User: A tyrosine sits on a helix beside an exposed strand of the target, a nucleotide-binding universal stress UspA family protein. How does an 82-residue minibinder meet this site?

Target: MEEALPTPRSIIVGIDGSEPSRAALRYAAEIGPKLGLPVEAVVVWDYPTLAWGDAYYYPESAESLRSNAERLLAVEVERAFPAGTPAWLRTGIRQGGAAHELIDASRDAAMLVVGTRGHGGFTGLLLGSVSSSCVSHAHCPVLVVRGEASISAEETS

Starting binder: MYILVYLDGSEKRFETKEELKKEAVEIASKEGELVGIIIDKDGKPKIVLFFNPKNKDGKKLSKEEIEEIIKYFLEIFEKLRQ

Predicted starting complex, target first:
Amino acid sequence: MEEALPTPRSIIVGIDGSEPSRAALRYAAEIGPKLGLPVEAVVVWDYPTLAWGDAYYYPESAESLRSNAERLLAVEVERAFPAGTPAWLRTGIRQGGAAHELIDASRDAAMLVVGTRGHGGFTGLLLGSVSSSCVSHAHCPVLVVRGEASISAEETS
Amino acid sequence: MYILVYLDGSEKRFETKEELKKEAVEIASKEGELVGIIIDKDGKPKIVLFFNPKNKDGKKLSKEEIEEIIKYFLEIFEKLRQ
Repeated sequence: MEEALPTPRSIIVGIDGSEPSRAALRYAAEIGPKLGLPVEAVVVWDYPTLAWGDAYYYPESAESLRSNAERLLAVEVERAFPAGTPAWLRTGIRQGGAAHELIDASRDAAMLVVGTRGHGGFTGLLLGSVSSSCVSHAHCPVLVVRGEASISAEETS
Repeated sequence: MYILVYLDGSEKRFETKEELKKEAVEIASKEGELVGIIIDKDGKPKIVLFFNPKNKDGKKLSKEEIEEIIKYFLEIFEKLRQ
């Protein structure tokens, strides 16, 4: 028995717990219903040594890291939808490099939504490594969203 | 106001969406350059929509595919301004 009906292509949102990723989820939640498309919030986990780039020496198991990713996803969804998870929202966990996994997921997506750390502009020169790679290599349109925290730094003047 | 953004950070402004669409299609289809469309919400540019005309499974998108993507972007732009 195969799937009875084709699954609609979704808007995929990359979630990493940062303010830009929260803004990305917020805009995806606004866009999805307006376009009649489901939204899938995705956390990508990998071993933490990627921040250094050289070696794997973290003692944590894959099961523990996956559980942390599931918890992050649940927390960010509850934060975005305190009244309850909408029927059009799906969630997913992937393992690997964040950009690689989001680009792979984009093959079956209507749109990929990511946040950016960018200071100043939303252009490609100011994109973070994940958003820059997604813009260059995704198989669907990419919506890049700037986090509100980068704007508030100007209020002290 | 309709704003086209290039990866080098430069912008080009157009009075009509038809003018922006023509330029975006030309750049993406002929030169194969990434283009972005800024969506201004609440008077602040917060969102940039991008696509890569060269990187669909290593094949260049057709002009027809590019036109459909740009039309889709402009539709999103209009819905977000509401």

Expert: Every structure and outcome here is computed, not measured. The binder's fourth strand pairs with the target strand running through Val142 and Val144, and binder Ile47 touches that tyrosine, Tyr27. The binder's second helix lies against target Ile31, Lys34 and Leu35. Each variant is compared with the incumbent, the best design so far.

User: With p.Phe50Arg and p.Asp57Asn, would the binder hold on more firmly?

Expert: No, less firmly, the prediction says, and no reliable pose emerges. Binder Asp57 has no lasting contact, whereas Phe50 rests on target Val135 and Val144, a nonpolar patch that probably suits a charge poorly.

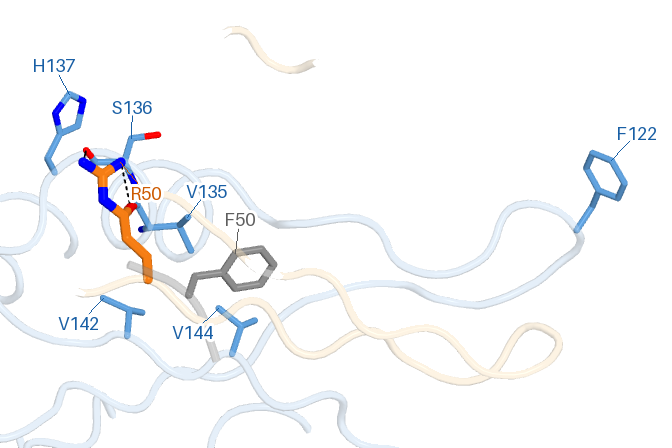
Position 50 for p.Phe50Arg near target Val135 and Val144, with the old side chain gray, the new orange and the target blue. In every panel, a dashed line is a polar contact in that particular model; the discussion ignores those that don't recur across predictions.

User: Does binding survive p.Pro45Lys and p.Asn52Asp intact?

Expert: No, predicted binding weakens, and the pose is uncertain. Binder Pro45 only grazes the target, but Asn52 hydrogen-bonds to the backbone of target Ser136. Aspartate's side chain cannot donate such a bond, which may matter.

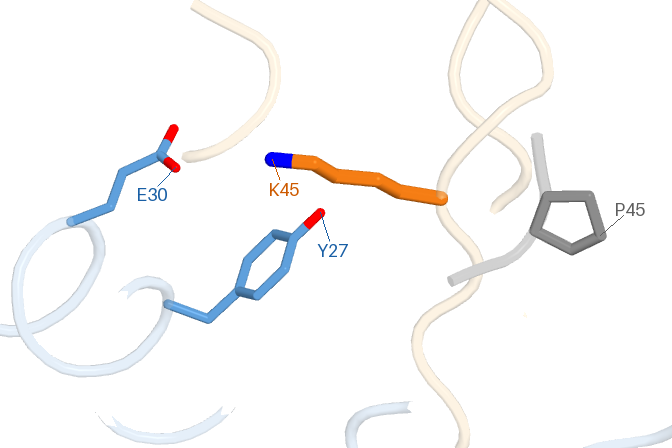
The p.Pro45Lys substitution, overlaid on the earlier pose, near target Tyr27 and Glu30.

User: Are p.Tyr72Phe and p.Ile76Val likely to be harmful?

Expert: No, they are predicted to help, and this variant becomes the incumbent. Without its hydroxyl, binder residue 72 keeps target Leu35 and adds Met111 and Pro141, plausibly fitting these nonpolar neighbours better. The smaller Val76 moves from target Leu35 to Ile31. The two substitutions' contributions cannot be separated.

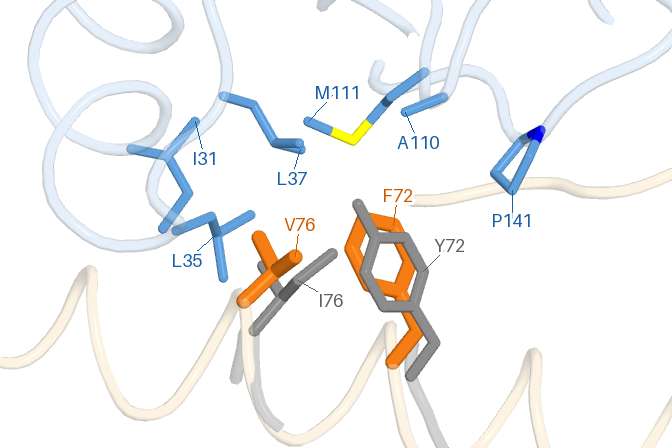
The p.Tyr72Phe and p.Ile76Val substitutions among target Ile31, Leu35, Met111 and Pro141.

User: How do p.Asn52Leu and p.Lys79Leu affect the bound state?

Expert: Its modelled stability is about the same, so the incumbent stays. The pose moves, and binder Leu52 loses the bond to target Ser136, which therefore seems dispensable. Binder Leu79 keeps target Lys34 and Leu35 but gives up Ile31 and a hydrogen bond.

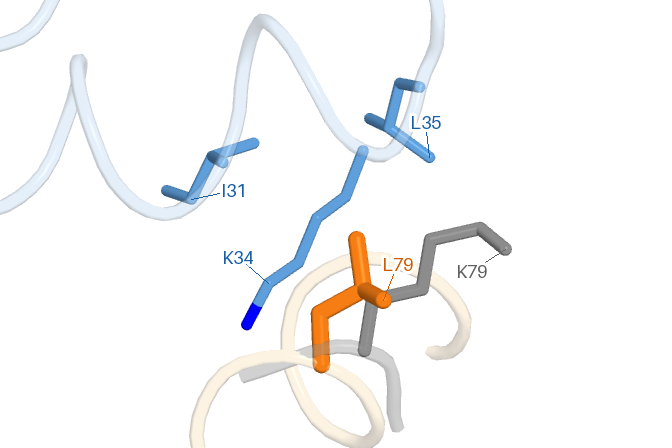
The p.Lys79Leu substitution beside target Ile31, Lys34 and Leu35.

User: Would p.Leu49Phe and p.Lys56Glu give a firmer hold?

Expert: No, the expected hold is about as before. Binder Phe49 adds target Met111 to Leu143. Glu56, replacing a lysine that hardly reaches the target, forms a salt bridge with target Arg107 and a hydrogen bond with His139. These extra contacts do not earn the variant a place.

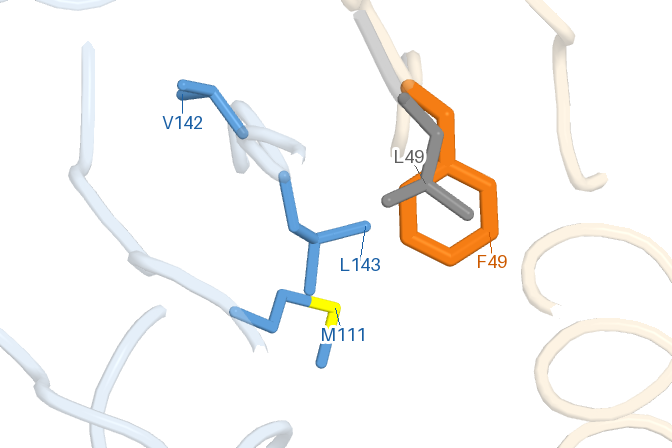
The p.Leu49Phe substitution near target Met111 and Leu143.

User: Does binding withstand p.Lys46Asn and p.Phe50Pro?

Expert: No, it weakens in the model. Binder Asn46 trades target Ile151 for Tyr27 and keeps its backbone bond to Arg146. Proline lacks an amide hydrogen, and binder residue 50 loses its backbone bond to target Val142 as the pose shifts. Broken strand pairing is the likely cost.

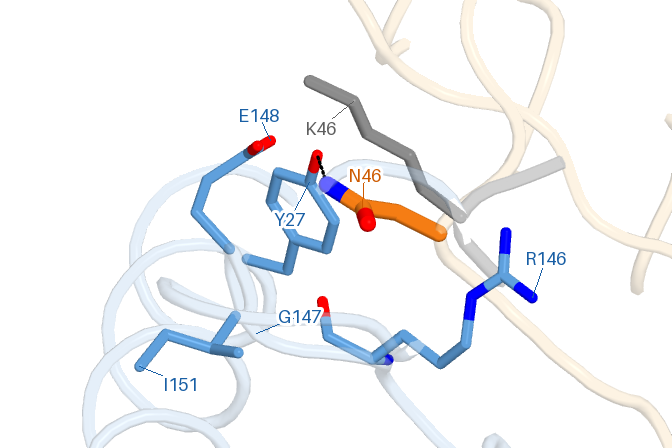
The p.Lys46Asn substitution near target Tyr27, Arg146 and Ile151.

User: Should p.Glu75Ile and p.Val76Ala do any harm?

Expert: Yes, the predicted harm is large, leaving no dependable pose. In the incumbent, binder Glu75 touches target Leu35 and Val76 touches Ile31. Alanine may underfill that space, though the isoleucine could also be responsible.

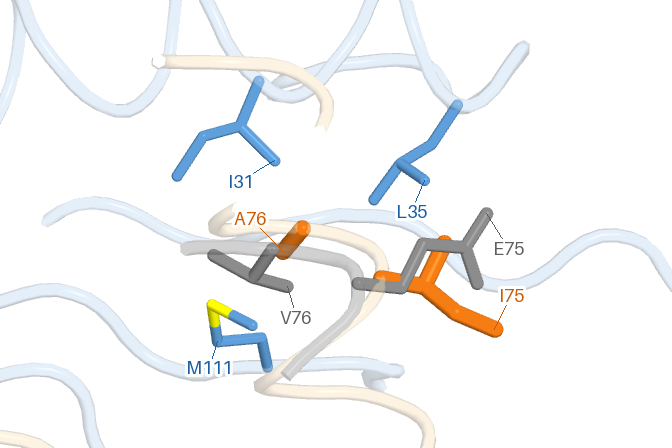
The p.Glu75Ile and p.Val76Ala substitutions near target Ile31, Leu35 and Met111.

User: What do p.Lys44Met and p.Phe50Trp do to the bound state?

Expert: They leave its computed stability essentially unaltered and are not kept. Binder residue 44 moves from target Glu155 to Tyr27. Trp50 retains target Val135, Val144 and the backbone bond to Val142, so a larger ring apparently fits.

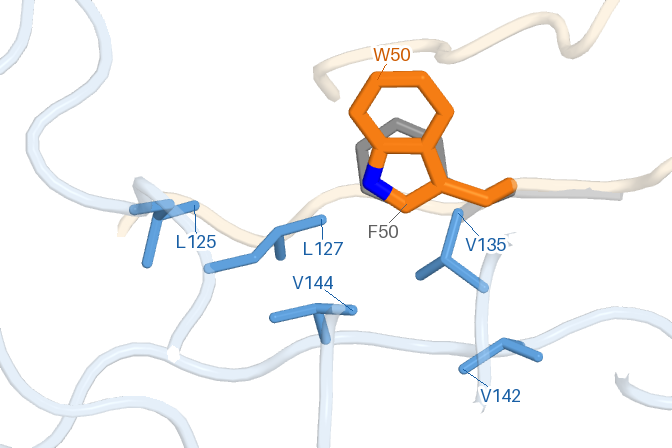
The p.Phe50Trp substitution beside target Val135, Val142 and Val144.

User: Would the binder grip harder with p.Phe51Lys and p.Val76Leu?

Expert: No, the modelled grip is weaker, and its placement is unresolved. Binder Phe51 lies on target Pro141, where lysine offers a charge in place of a ring. Leucine at 76 might also crowd target Ile31.

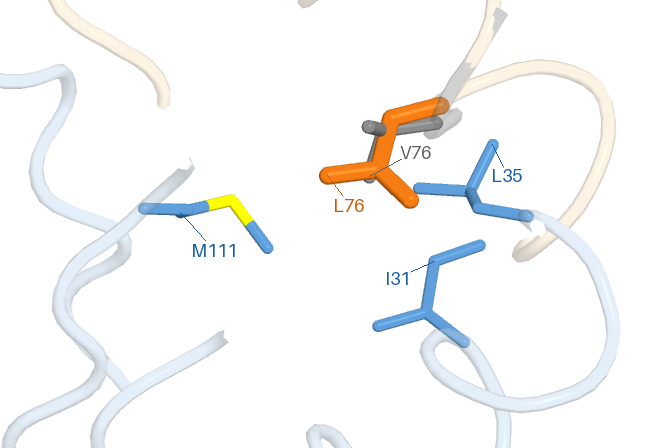
The p.Val76Leu substitution, overlaid on the earlier pose, near target Ile31 and Leu35.

User: Does binding come through p.Ile47Thr and p.Leu49Asp intact?

Expert: No, it is predicted to weaken, with no trustworthy pose. Binder Ile47 covers target Tyr27, Leu143 and Val145, and Leu49 also meets Leu143. Burying polar groups there, especially a carboxylate, is probably costly.

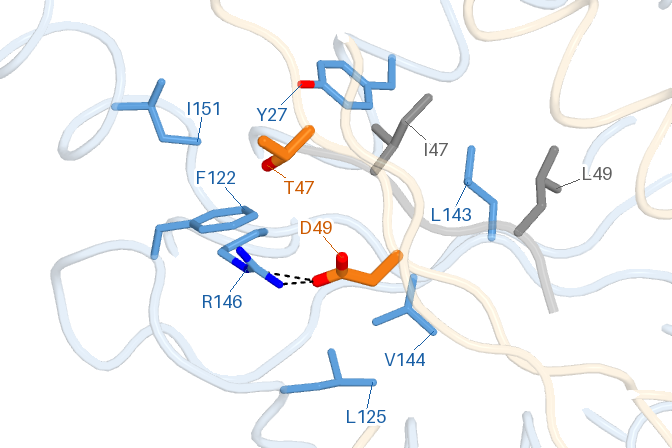
The p.Ile47Thr and p.Leu49Asp substitutions near target Tyr27 and Leu143.

User: Are p.Phe50Met and p.Phe73Met likely to hurt?

Expert: No, the predicted benefit is large, making this the new incumbent. Binder Met50 keeps target Val135 and the Val142 backbone bond but releases Val144, while Met73 stays on target Pro141. The pose shifts: binder Leu49 reaches target Pro141 as Phe51 leaves it, Lys56 bonds to the backbone of target Ala138, and Asp57 pairs with target Arg107. Flexible side chains may allow better seating, though neither methionine is tested alone.

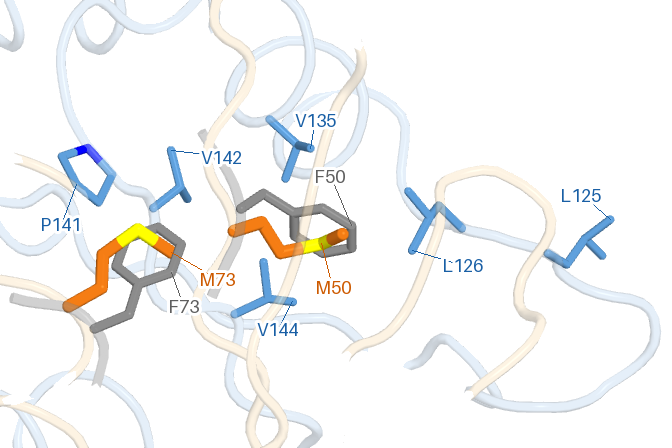
The p.Phe50Met and p.Phe73Met substitutions near target Val135, Pro141 and Val142.

User: How does the bound state respond to p.Leu49Phe and p.Leu80Arg?

Expert: It is greatly destabilised in the prediction. Binder Phe49 adds target Val142, while Arg80 leaves target Ile31 for Tyr27 and a salt bridge with Glu30. The pose moves, and binder Lys56 and Asp57 lose their polar links. Phe49 is tolerated in an earlier variant, so suspicion falls on arginine, although the ring may fit this incumbent differently.

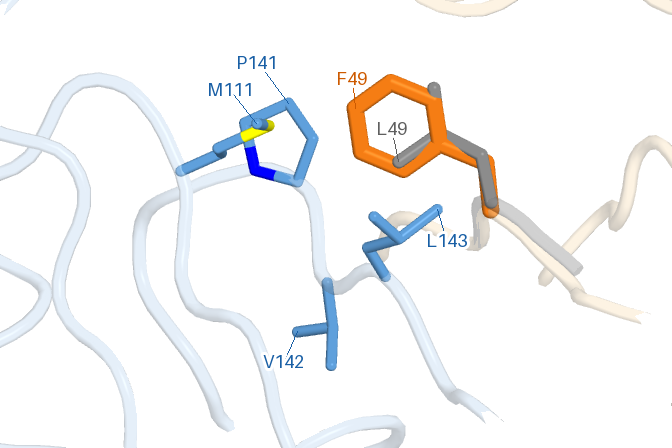
The p.Leu49Phe substitution among target Met111, Pro141, Val142 and Leu143.

User: Would p.Pro45Gln and p.Leu49Ile tighten the hold?

Expert: No, the computed hold is much the same, and the incumbent remains. Binder Gln45 still bonds to target Arg146 and adds Tyr27. Like leucine, Ile49 covers target Met111, Pro141 and Leu143, suggesting that either nonpolar shape serves.

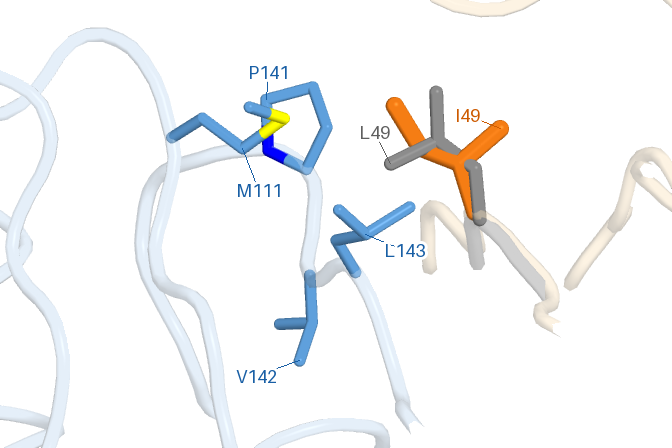
The p.Leu49Ile substitution beside target Met111, Pro141 and Leu143.

User: Is binding preserved with p.Leu7Tyr and p.Glu68Lys?

Expert: Yes, it is predicted to stay intact, without a gain worth keeping. Neither binder position has a steady contact beforehand. Afterwards, Tyr7 merely brushes target Phe122 and Lys68 remains unengaged, so both appear peripheral.

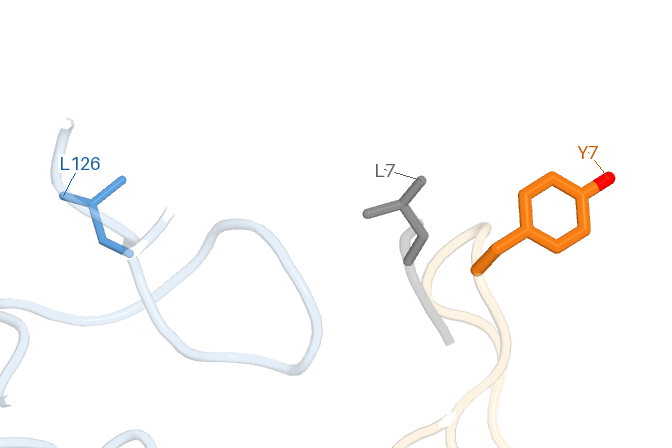
The p.Leu7Tyr substitution near target Leu126.

User: Are p.Leu34Met and p.Met73Val likely to be damaging?

Expert: Yes, severely so in the model. Binder residue 34 goes from skimming target Val135 to resting on Val135 and Ser136, and Val73 still touches target Pro141. The polar links of binder Lys56 and Asp57 disappear. Valine's branching is unfavorable in helices, but the contacts do not settle the cause.

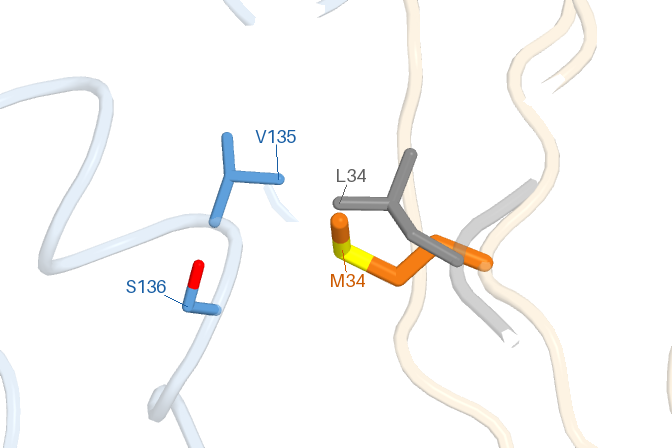
The p.Leu34Met substitution beside target Val135 and Ser136.

User: What is the impact of p.Glu68Arg and p.Phe72Lys on the bound state?

Expert: The prediction is strong destabilisation, with no convincing pose. Binder position 68 already tolerates a positive charge. Phe72, however, sits among target Leu35, Leu37, Ala110 and Met111, so a lysine in that nonpolar pocket is the likelier cause.

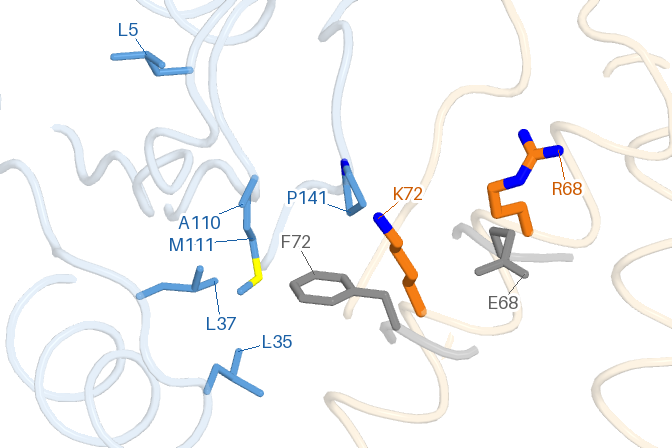
The p.Glu68Arg and p.Phe72Lys substitutions near target Leu35, Leu37, Ala110 and Met111.

User: Would p.Lys44Ser and p.Val76Asn make the binder hold more firmly?

Expert: No, it is expected to hold far less firmly, and its position is uncertain. Binder Lys44 scarcely meets target Arg146, while Val76 nestles against target Ile31 and Met111. An amide there probably lacks hydrogen-bond partners.

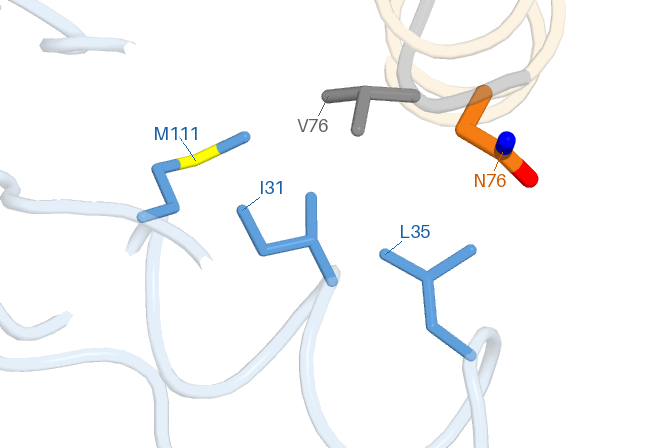
The p.Val76Asn substitution near target Ile31, Leu35 and Met111.

User: Does binding survive p.Ile47Ala and p.Asp57Asn?

Expert: Yes, predicted binding is about unchanged, so the incumbent stands. Binder Ala47 loses target Tyr27 but keeps Leu143 and Val145. Asn57 replaces the salt bridge to target Arg107 with a hydrogen bond, and binder Lys56 releases target Ala138. Neither that salt bridge nor bulk at 47 seems essential.

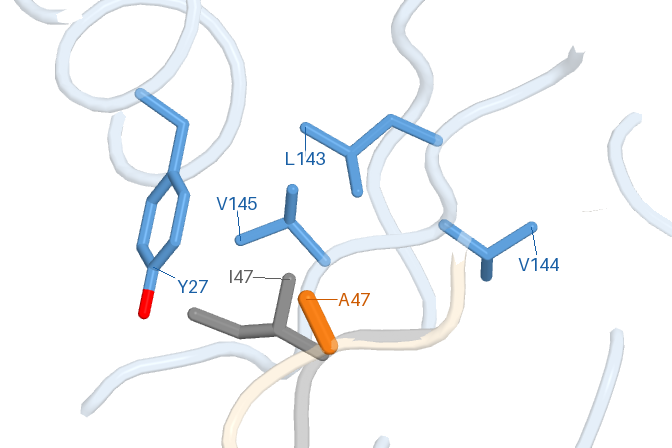
The p.Ile47Ala substitution near target Tyr27, Leu143 and Val145.

User: Which design is best overall?

Expert: The one carrying p.Phe50Met, p.Tyr72Phe, p.Phe73Met and p.Ile76Val. It is predicted to bind far better than the starting binder, with a confidently modelled interface.

Final binder: MYILVYLDGSEKRFETKEELKKEAVEIASKEGELVGIIIDKDGKPKIVLMFNPKNKDGKKLSKEEIEEIIKFMLEVFEKLRQ

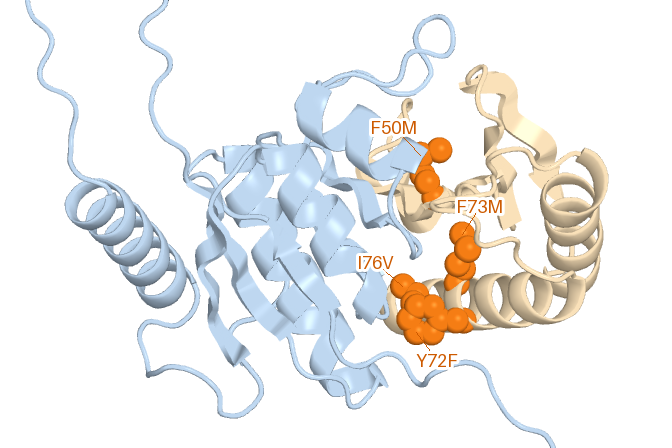
The final complex, with the target pale blue, the binder pale orange and side chains that differ from the start as orange spheres.

User: What does this target want from a binder?

Expert: The predictions favor an unbroken strand, with binder residues 46, 48 and 50 pairing with target Arg146, Val144 and Val142. They favor nonpolar side chains at binder 47 and 49 over target Leu143, with latitude in size, and methionines at 50 and 73 against target Val135 and Pro141. On the binder helix, they favor phenylalanine at 72 by target Leu35 and Met111, with valine at 76 and leucine at 80 against target Ile31.

Because substitutions come in pairs, individual blame is inferred. Still, the predictions argue against proline at binder 50, charges at 49, 50, 72 or 80, valine at 73, and alanine, leucine or asparagine at 76. An added salt bridge at the rim brings no clear predicted gain, so strand pairing and well-fitted nonpolar packing come first.